# Side-chain substitutions in a minibinder against UPF0237 protein LFW28022_02133

The target was UPF0237 protein LFW28022_02133.

Target sequence: MPKDLVFITVIGKDQKGIIARLSNAVFRHNINIEDLNQKVMEGYFVMTMLADMAESKASISDLKKEFAEIEKQMDLKIQVQHENIFKAMHRV

Starting minibinder sequence: MNKKEIKKLIDNFHRQARGGASPRIWLKTAKRIFEELAKALEDKDDKIWAKVLVAKVEEHQANVDTTSAKSLVKAYVLLFNSSLILLDEVN

Here is the predicted structure of the unmutated complex.
Amino acid sequence: MPKDLVFITVIGKDQKGIIARLSNAVFRHNINIEDLNQKVMEGYFVMTMLADMAESKASISDLKKEFAEIEKQMDLKIQVQHENIFKAMHRV
Amino acid sequence: MNKKEIKKLIDNFHRQARGGASPRIWLKTAKRIFEELAKALEDKDDKIWAKVLVAKVEEHQANVDTTSAKSLVKAYVLLFNSSLILLDEVN
């Protein structure tokens, strides 16, 4: 089954529940988290999540709308991009 | 730099990475982007985020020769998406 990979990038002030909130959102859409890398630097949070949407009925647009609510509620900045935008780098 | 000029740097960063340029090249461009964002951003927290991302680029530059191709793609994704996030905060 072909994967449908997206990258989710989050920045903001470190606070409890960021990973849990985002993981729950993607989980509710039947999206598998393939990889997650995060770092806290001087009280600031930065994360990239690699998610597989192959079994999800949600679109990237649907995810962006839900993440916009999380952005407002937690004062985070979130970007979602399909992996195709990056394929020329190291998948040649 | 103003917002339009920084956007052109980000577009160049993206073209470099998609065009198969060495990670040394696009990491240098990424560092310049976040340095210019730190100057252009007015919000205190946004400036700190830009400076944190400069430090993140420097970490990748220091490790570039020992970092796997897969890890370098993840680094590029973080840096590109973070640049778009912060650009939106420039007046």

All structures and binding outcomes described here were predicted by computation, and none was measured experimentally.

## Candidate 1: p.Trp49Leu

The substitution p.Trp49Leu, in helix 3 of the binder, was predicted to strengthen binding greatly. The starting design could not be placed reliably on the target, whereas the new Leu49 settled against target residues Ile11, Gly12 and Tyr44. This patch of strand surface probably had room for a medium aliphatic side chain but not for an indole ring. The candidate became the parent, the design on which further substitutions were made and against which they were judged.

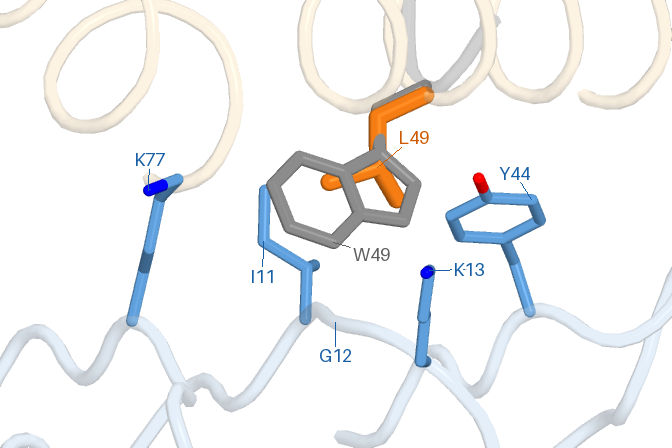
The p.Trp49Leu site, with the old side chain in gray, the new one in orange and target residues Ile11, Gly12, Lys13, Tyr44 and Lys77 in blue. These views use one predicted model apiece and draw its polar contacts as dashes; the text goes by what most predictions agree on, which may be fewer bonds.

## Candidate 2: p.Ile48Gln

At the neighboring binder position, p.Ile48Gln was computed to be favorable. Isoleucine had rested against the target's Tyr44; glutamine preserved that contact and added a hydrogen bond to Glu42 in a target loop. A flexible side chain with a polar tip seemed better suited than a branched hydrocarbon to a place between an aromatic ring and a carboxylate. Gln48 was carried forward.

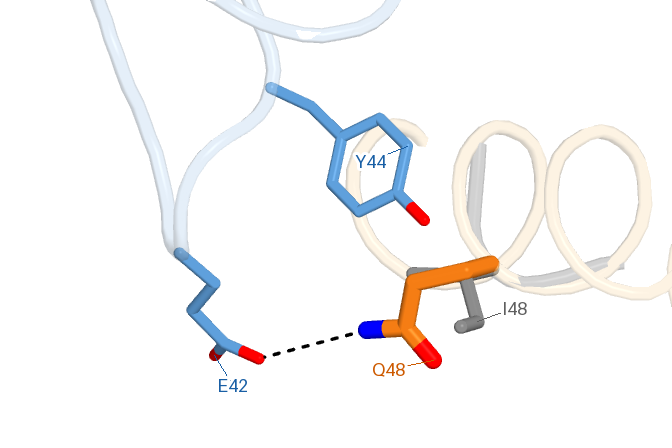
The p.Ile48Gln substitution beside target residues Glu42 and Tyr44.

## Candidate 3: p.Ser82Met

With p.Ser82Met, in binder helix 4, the design ranked far lower than the parent. Serine had lain against the target's Ile11, and the methionine variant no longer adopted a dependable binding orientation. The longer side chain may have wedged the helix away from the target's strands, although no reliable model was available to confirm this. Ser82 was retained.

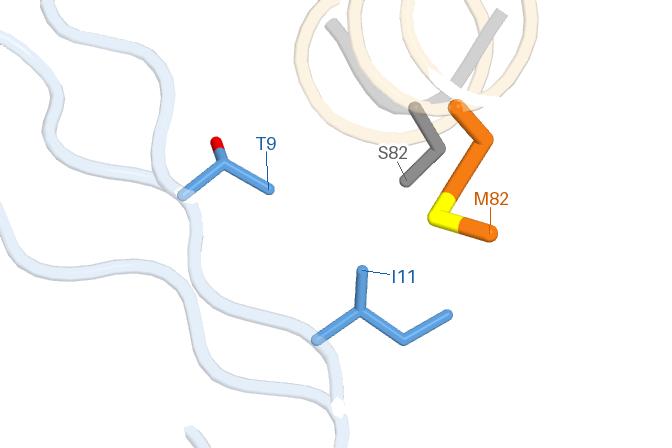
The p.Ser82Met substitution with target residues Thr9 and Ile11.

## Candidate 4: p.Leu78Arg

Also in helix 4, p.Leu78Arg was predicted to be severely damaging. Arginine maintained leucine's contact with target Val46 and formed a hydrogen bond to target Asn37, but the binder's Leu49 lost touch with target Gly12. Accommodating a long, charged side chain probably disturbed the fit by more than one hydrogen bond could repay. The substitution was dropped.

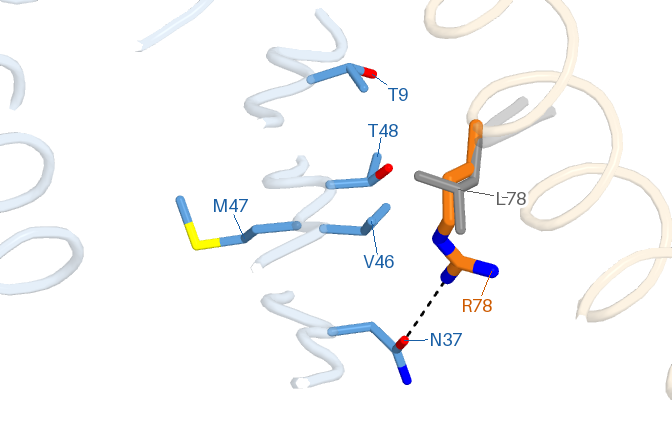
The p.Leu78Arg substitution among target residues Thr9, Asn37, Val46, Met47 and Thr48.

## Candidate 5: p.Asp45Leu

The modelled interaction became much weaker with p.Asp45Leu in helix 3. Aspartate had lain against target Lys13, forming a salt bridge with it and a hydrogen bond with target Tyr44. Leucine offered only nonpolar contact with Tyr44, and the bond from binder Gln48 to target Glu42 also disappeared. A new contact between binder Val73 and target Met89 did not compensate. Leucine resembles aspartate in shape, so the missing carboxylate was the likely cause. The parent kept Asp45.

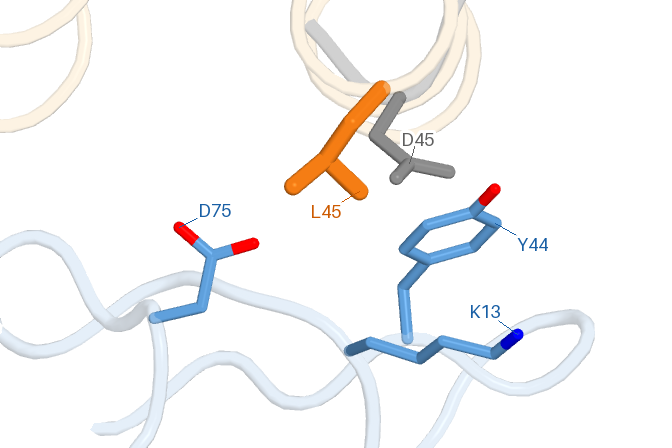
The p.Asp45Leu substitution with target residues Lys13, Tyr44 and Asp75.

## Candidate 6: p.Glu89Arg

A charge reversal near the end of helix 4, p.Glu89Arg, was computed to be unfavorable. Glutamate had both touched the target's Lys77 and formed a salt bridge with it. Arginine still reached the lysine but brought two positive charges together. This exchange of attraction for repulsion plausibly explained the decline, and Glu89 stayed.

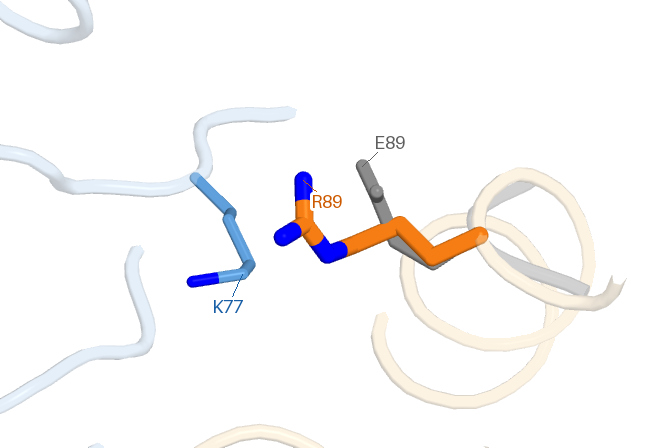
The p.Glu89Arg substitution next to target Lys77.

## Candidate 7: p.Asp46Tyr

In helix 3, p.Asp46Tyr was predicted to weaken binding. Aspartate had supplied another salt bridge to target Lys77, which tyrosine replaced with a hydrogen bond and surface contact. Packing was also lost between binder Leu49 and target Gly12, and between binder Glu89 and target Lys77. The lysine appeared to be better served by a compact anion than by a bulky neutral ring. The parent was unchanged.

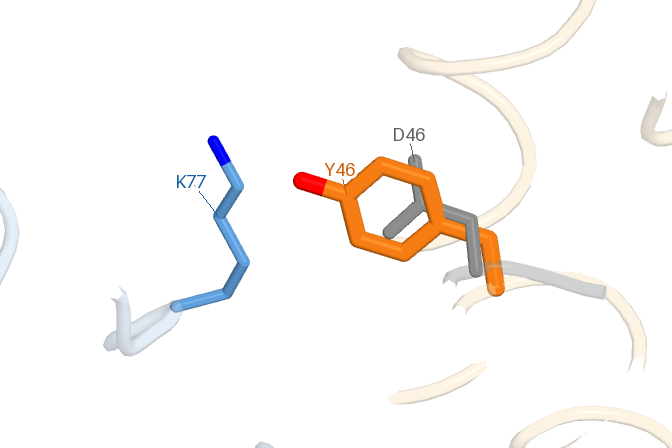
The p.Asp46Tyr substitution alongside target Lys77.

## Candidate 8: p.Leu78Thr

The candidate bearing p.Leu78Thr ranked higher than the parent. Threonine gave up leucine's contact with target Val46 and instead hydrogen-bonded to target Thr48. Elsewhere, binder His14 gained a hydrogen bond to the backbone of target Ile85, and binder Lys56 came against target Val46. Arginine at position 78 had also made a hydrogen bond, so polarity alone could not explain the gain; threonine's small size may have let the binder seat more closely. Thr78 entered the parent.

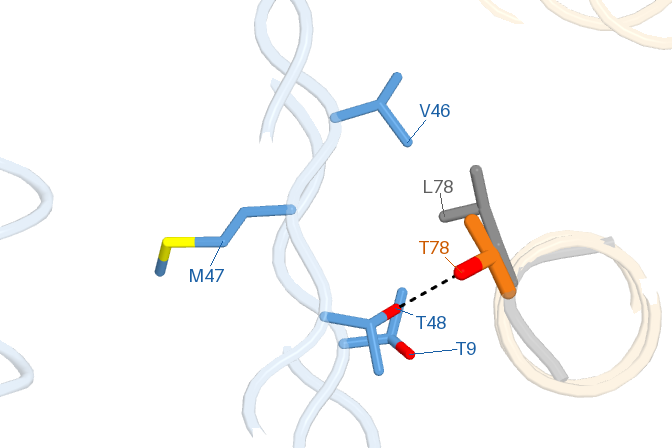
The p.Leu78Thr substitution with target residues Thr9, Val46, Met47 and Thr48.

## Candidate 9: p.Gln48Lys

The helix 3 substitution p.Gln48Lys was predicted to be tolerated, with essentially no change in rank. Lysine stayed against target Tyr44 but lacked glutamine's hydrogen bond to target Glu42. That bond therefore seemed dispensable, and the earlier gain over isoleucine may have owed more to the flexible, polar character that glutamine and lysine share. Gln48 remained.

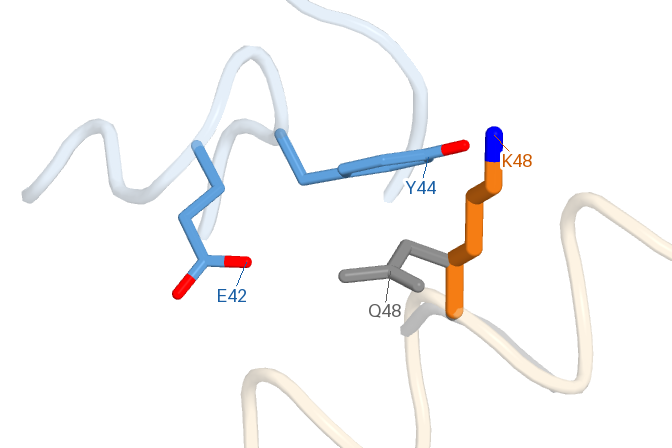
The p.Gln48Lys substitution near target residues Glu42 and Tyr44.

## Candidate 10: p.Lys56Ile

Farther along helix 3, p.Lys56Ile made the modelled interaction stronger. Lysine had contacted only Val46 of the target, whereas isoleucine engaged Lys39 and Met41 as well. Valine, methionine and the hydrocarbon stem of a lysine offer a largely nonpolar surface, which likely suited the branched side chain. Removing a positive charge near target Lys39 may also have helped. Ile56 was adopted.

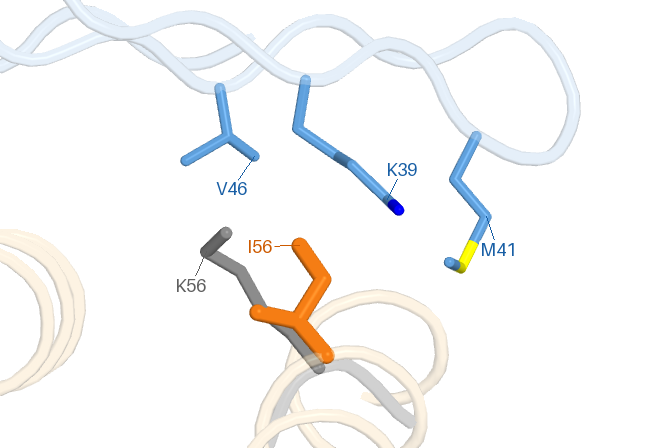
The p.Lys56Ile substitution with target residues Lys39, Met41 and Val46.

## Candidate 11: p.His14Tyr

In helix 1, p.His14Tyr was computed to be neutral. Both side chains leaned on the target's Ile85 and hydrogen-bonded to its backbone. Either ring could apparently provide a contact surface and a hydrogen-bond donor, and the larger one found no additional partner. The parent retained His14.

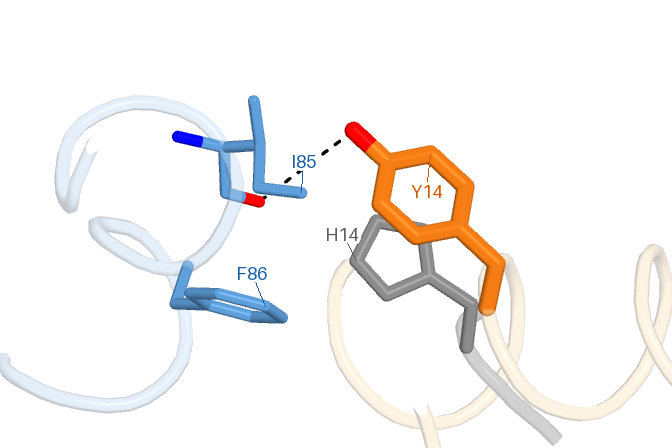
The p.His14Tyr substitution beside target residues Ile85 and Phe86.

## Candidate 12: p.Val73Tyr

The substitution p.Val73Tyr, in helix 4, was predicted to be advantageous. Valine had made no persistent contact with the target, but tyrosine reached its Phe7 and Phe86. The binder's Tyr76 also gained a hydrogen bond to the backbone of target Phe86. The larger ring probably spanned a gap that valine could not, joining the two phenylalanines in an aromatic cluster. This candidate became the parent.

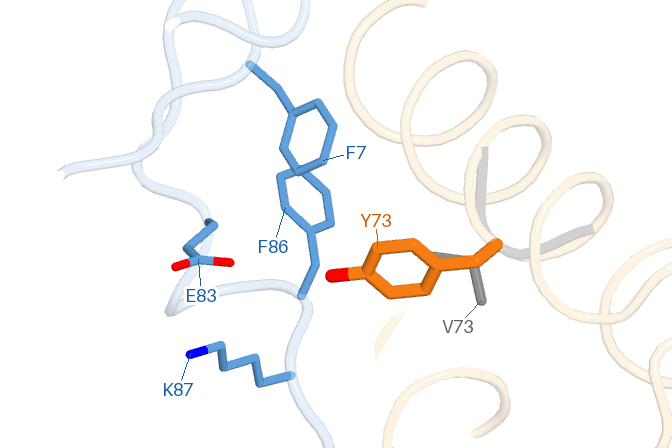
The p.Val73Tyr substitution among target residues Phe7, Glu83, Phe86 and Lys87.

## Candidate 13: p.Asn81Tyr

Two turns along the same helix, p.Asn81Tyr ranked lower. Asparagine had hydrogen-bonded to target Thr9 and fitted against Thr9 and Gln79. Tyrosine touched target Phe7, Thr9, Gln81 and Phe86 but gave up that bond. The binder's His14 and Tyr76 also lost their hydrogen bonds to the target backbone, and its Phe80 parted from target Ile85. The ring seemed to gain its contacts by displacing those of its neighbors, and Asn81 was kept.

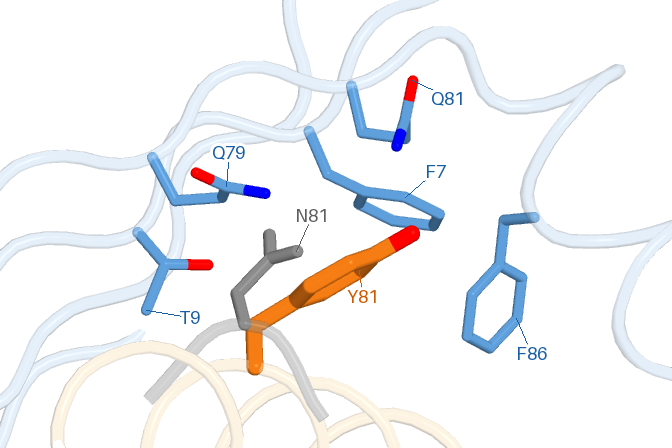
The p.Asn81Tyr substitution with target residues Phe7, Thr9, Gln79, Gln81 and Phe86.

## Candidate 14: p.Glu89Arg

Made again on the current parent, p.Glu89Arg left predicted binding about the same. Arginine once more touched target Lys77 and placed a like charge near it. In this parent, however, Glu89 contacted the lysine without forming a salt bridge. Having no bridge to lose may explain the difference from candidate 6, which would suggest that repulsion itself cost little. Arginine was not carried forward.

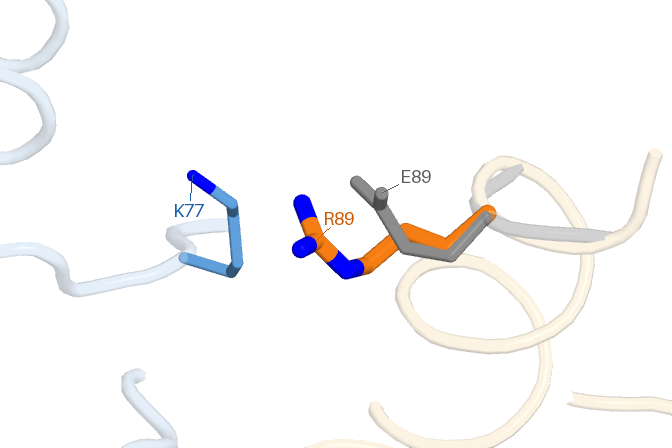
The p.Glu89Arg substitution and target Lys77.

## Candidate 15: p.Gln48Lys

When p.Gln48Lys was repeated on the current parent, it ranked roughly level. As before, contact with target Tyr44 survived and the hydrogen bond to target Glu42 did not. The agreement between two backgrounds supported the view that this bond contributed little. Glutamine stayed in place.

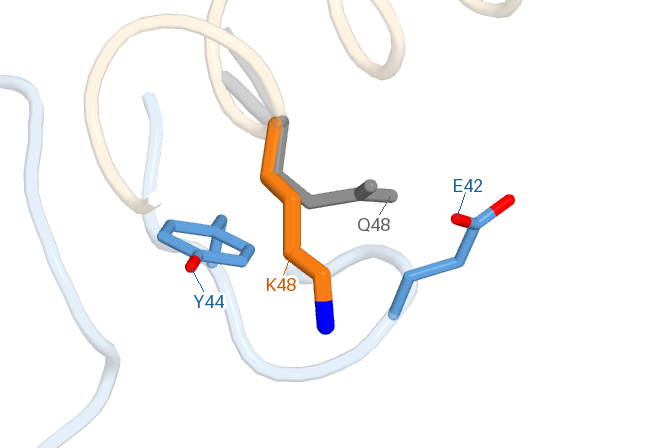
The p.Gln48Lys substitution with target residues Glu42 and Tyr44.

## Candidate 16: p.Ser82Ala

In helix 4, p.Ser82Ala had no appreciable effect on the modelled interaction. Serine in this parent only grazed target Thr9, Ile11 and Val46, and alanine brushed the first two. Together with the methionine result, this suggested that small size mattered more at position 82 than the hydroxyl group. Ser82 was retained.

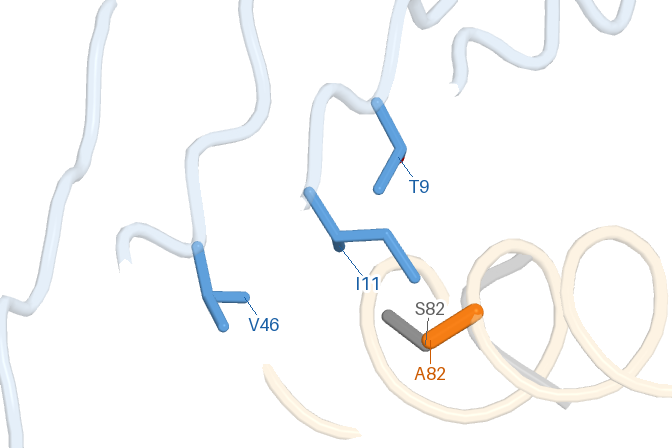
The p.Ser82Ala substitution near target residues Thr9, Ile11 and Val46.

## Candidate 17: p.Leu72Phe

The helix 4 substitution p.Leu72Phe was predicted to be tolerated, without gain. Neither side chain held a lasting contact with the target. Unlike the tyrosine at adjacent position 73, an aromatic ring here apparently had no partner within reach, and Leu72 remained.

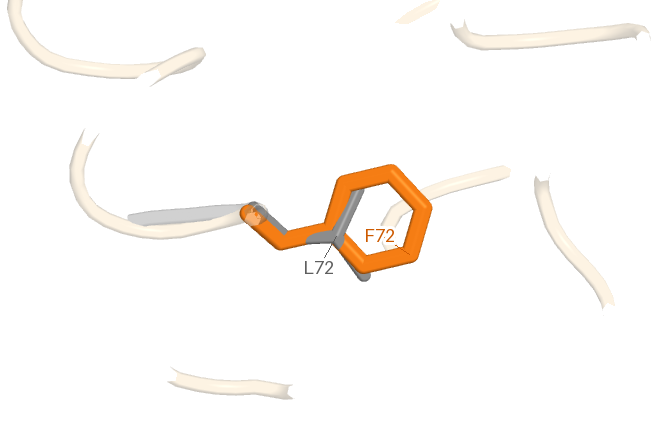
The p.Leu72Phe substitution, with no target residue close enough to be drawn.

## The resulting design

Candidate 12 was the best design overall. It combined p.Ile48Gln, p.Trp49Leu, p.Lys56Ile, p.Val73Tyr and p.Leu78Thr, ranked far higher than the starting sequence, and had a confidently predicted interface.

Final minibinder sequence: MNKKEIKKLIDNFHRQARGGASPRIWLKTAKRIFEELAKALEDKDDKQLAKVLVAIVEEHQANVDTTSAKSLYKAYVTLFNSSLILLDEVN

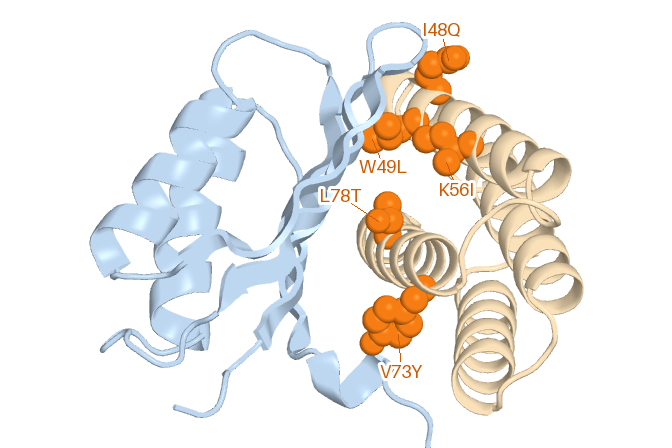
The whole final complex, with the target in pale blue, the binder in pale orange and the side chains that differ from the start as orange spheres.

## What the predictions favored for this target

Binder helices 3 and 4 carried most of the interface, and the predictions favored nonpolar side chains sized to each patch. These were leucine at binder position 49 against target Ile11, Gly12 and Tyr44, isoleucine at 56 against target Lys39, Met41 and Val46, and an aromatic ring at 73 against target Phe7 and Phe86. The binder's Arg18, Tyr76, Val77 and Phe80 also gathered around target Phe86, while its Ile85 and Leu86 covered target Ile11, although none of these was varied.

Among polar positions, the models preferred aspartates at 45 and 46, facing target Lys13 and Lys77, and compact hydrogen-bonding residues at 78 and 81, facing target Thr48 and Thr9. Salt bridges from binder Glu59 to target Lys39 and from binder Lys74 to target Asp35 were present but untested. Glutamate was the safer choice at 89, though its advantage depended on the background. There was more freedom at 48 (glutamine or lysine), 14 (histidine or tyrosine), 82 (serine or alanine) and 72 (leucine or phenylalanine).

The predictions disfavored removing the carboxylates at 45 and 46 and placing bulkier side chains at 49, 78, 81 or 82. Added bulk was computed to help where it reached an otherwise distant surface, and to hurt where its new contacts came at the expense of the surrounding fit.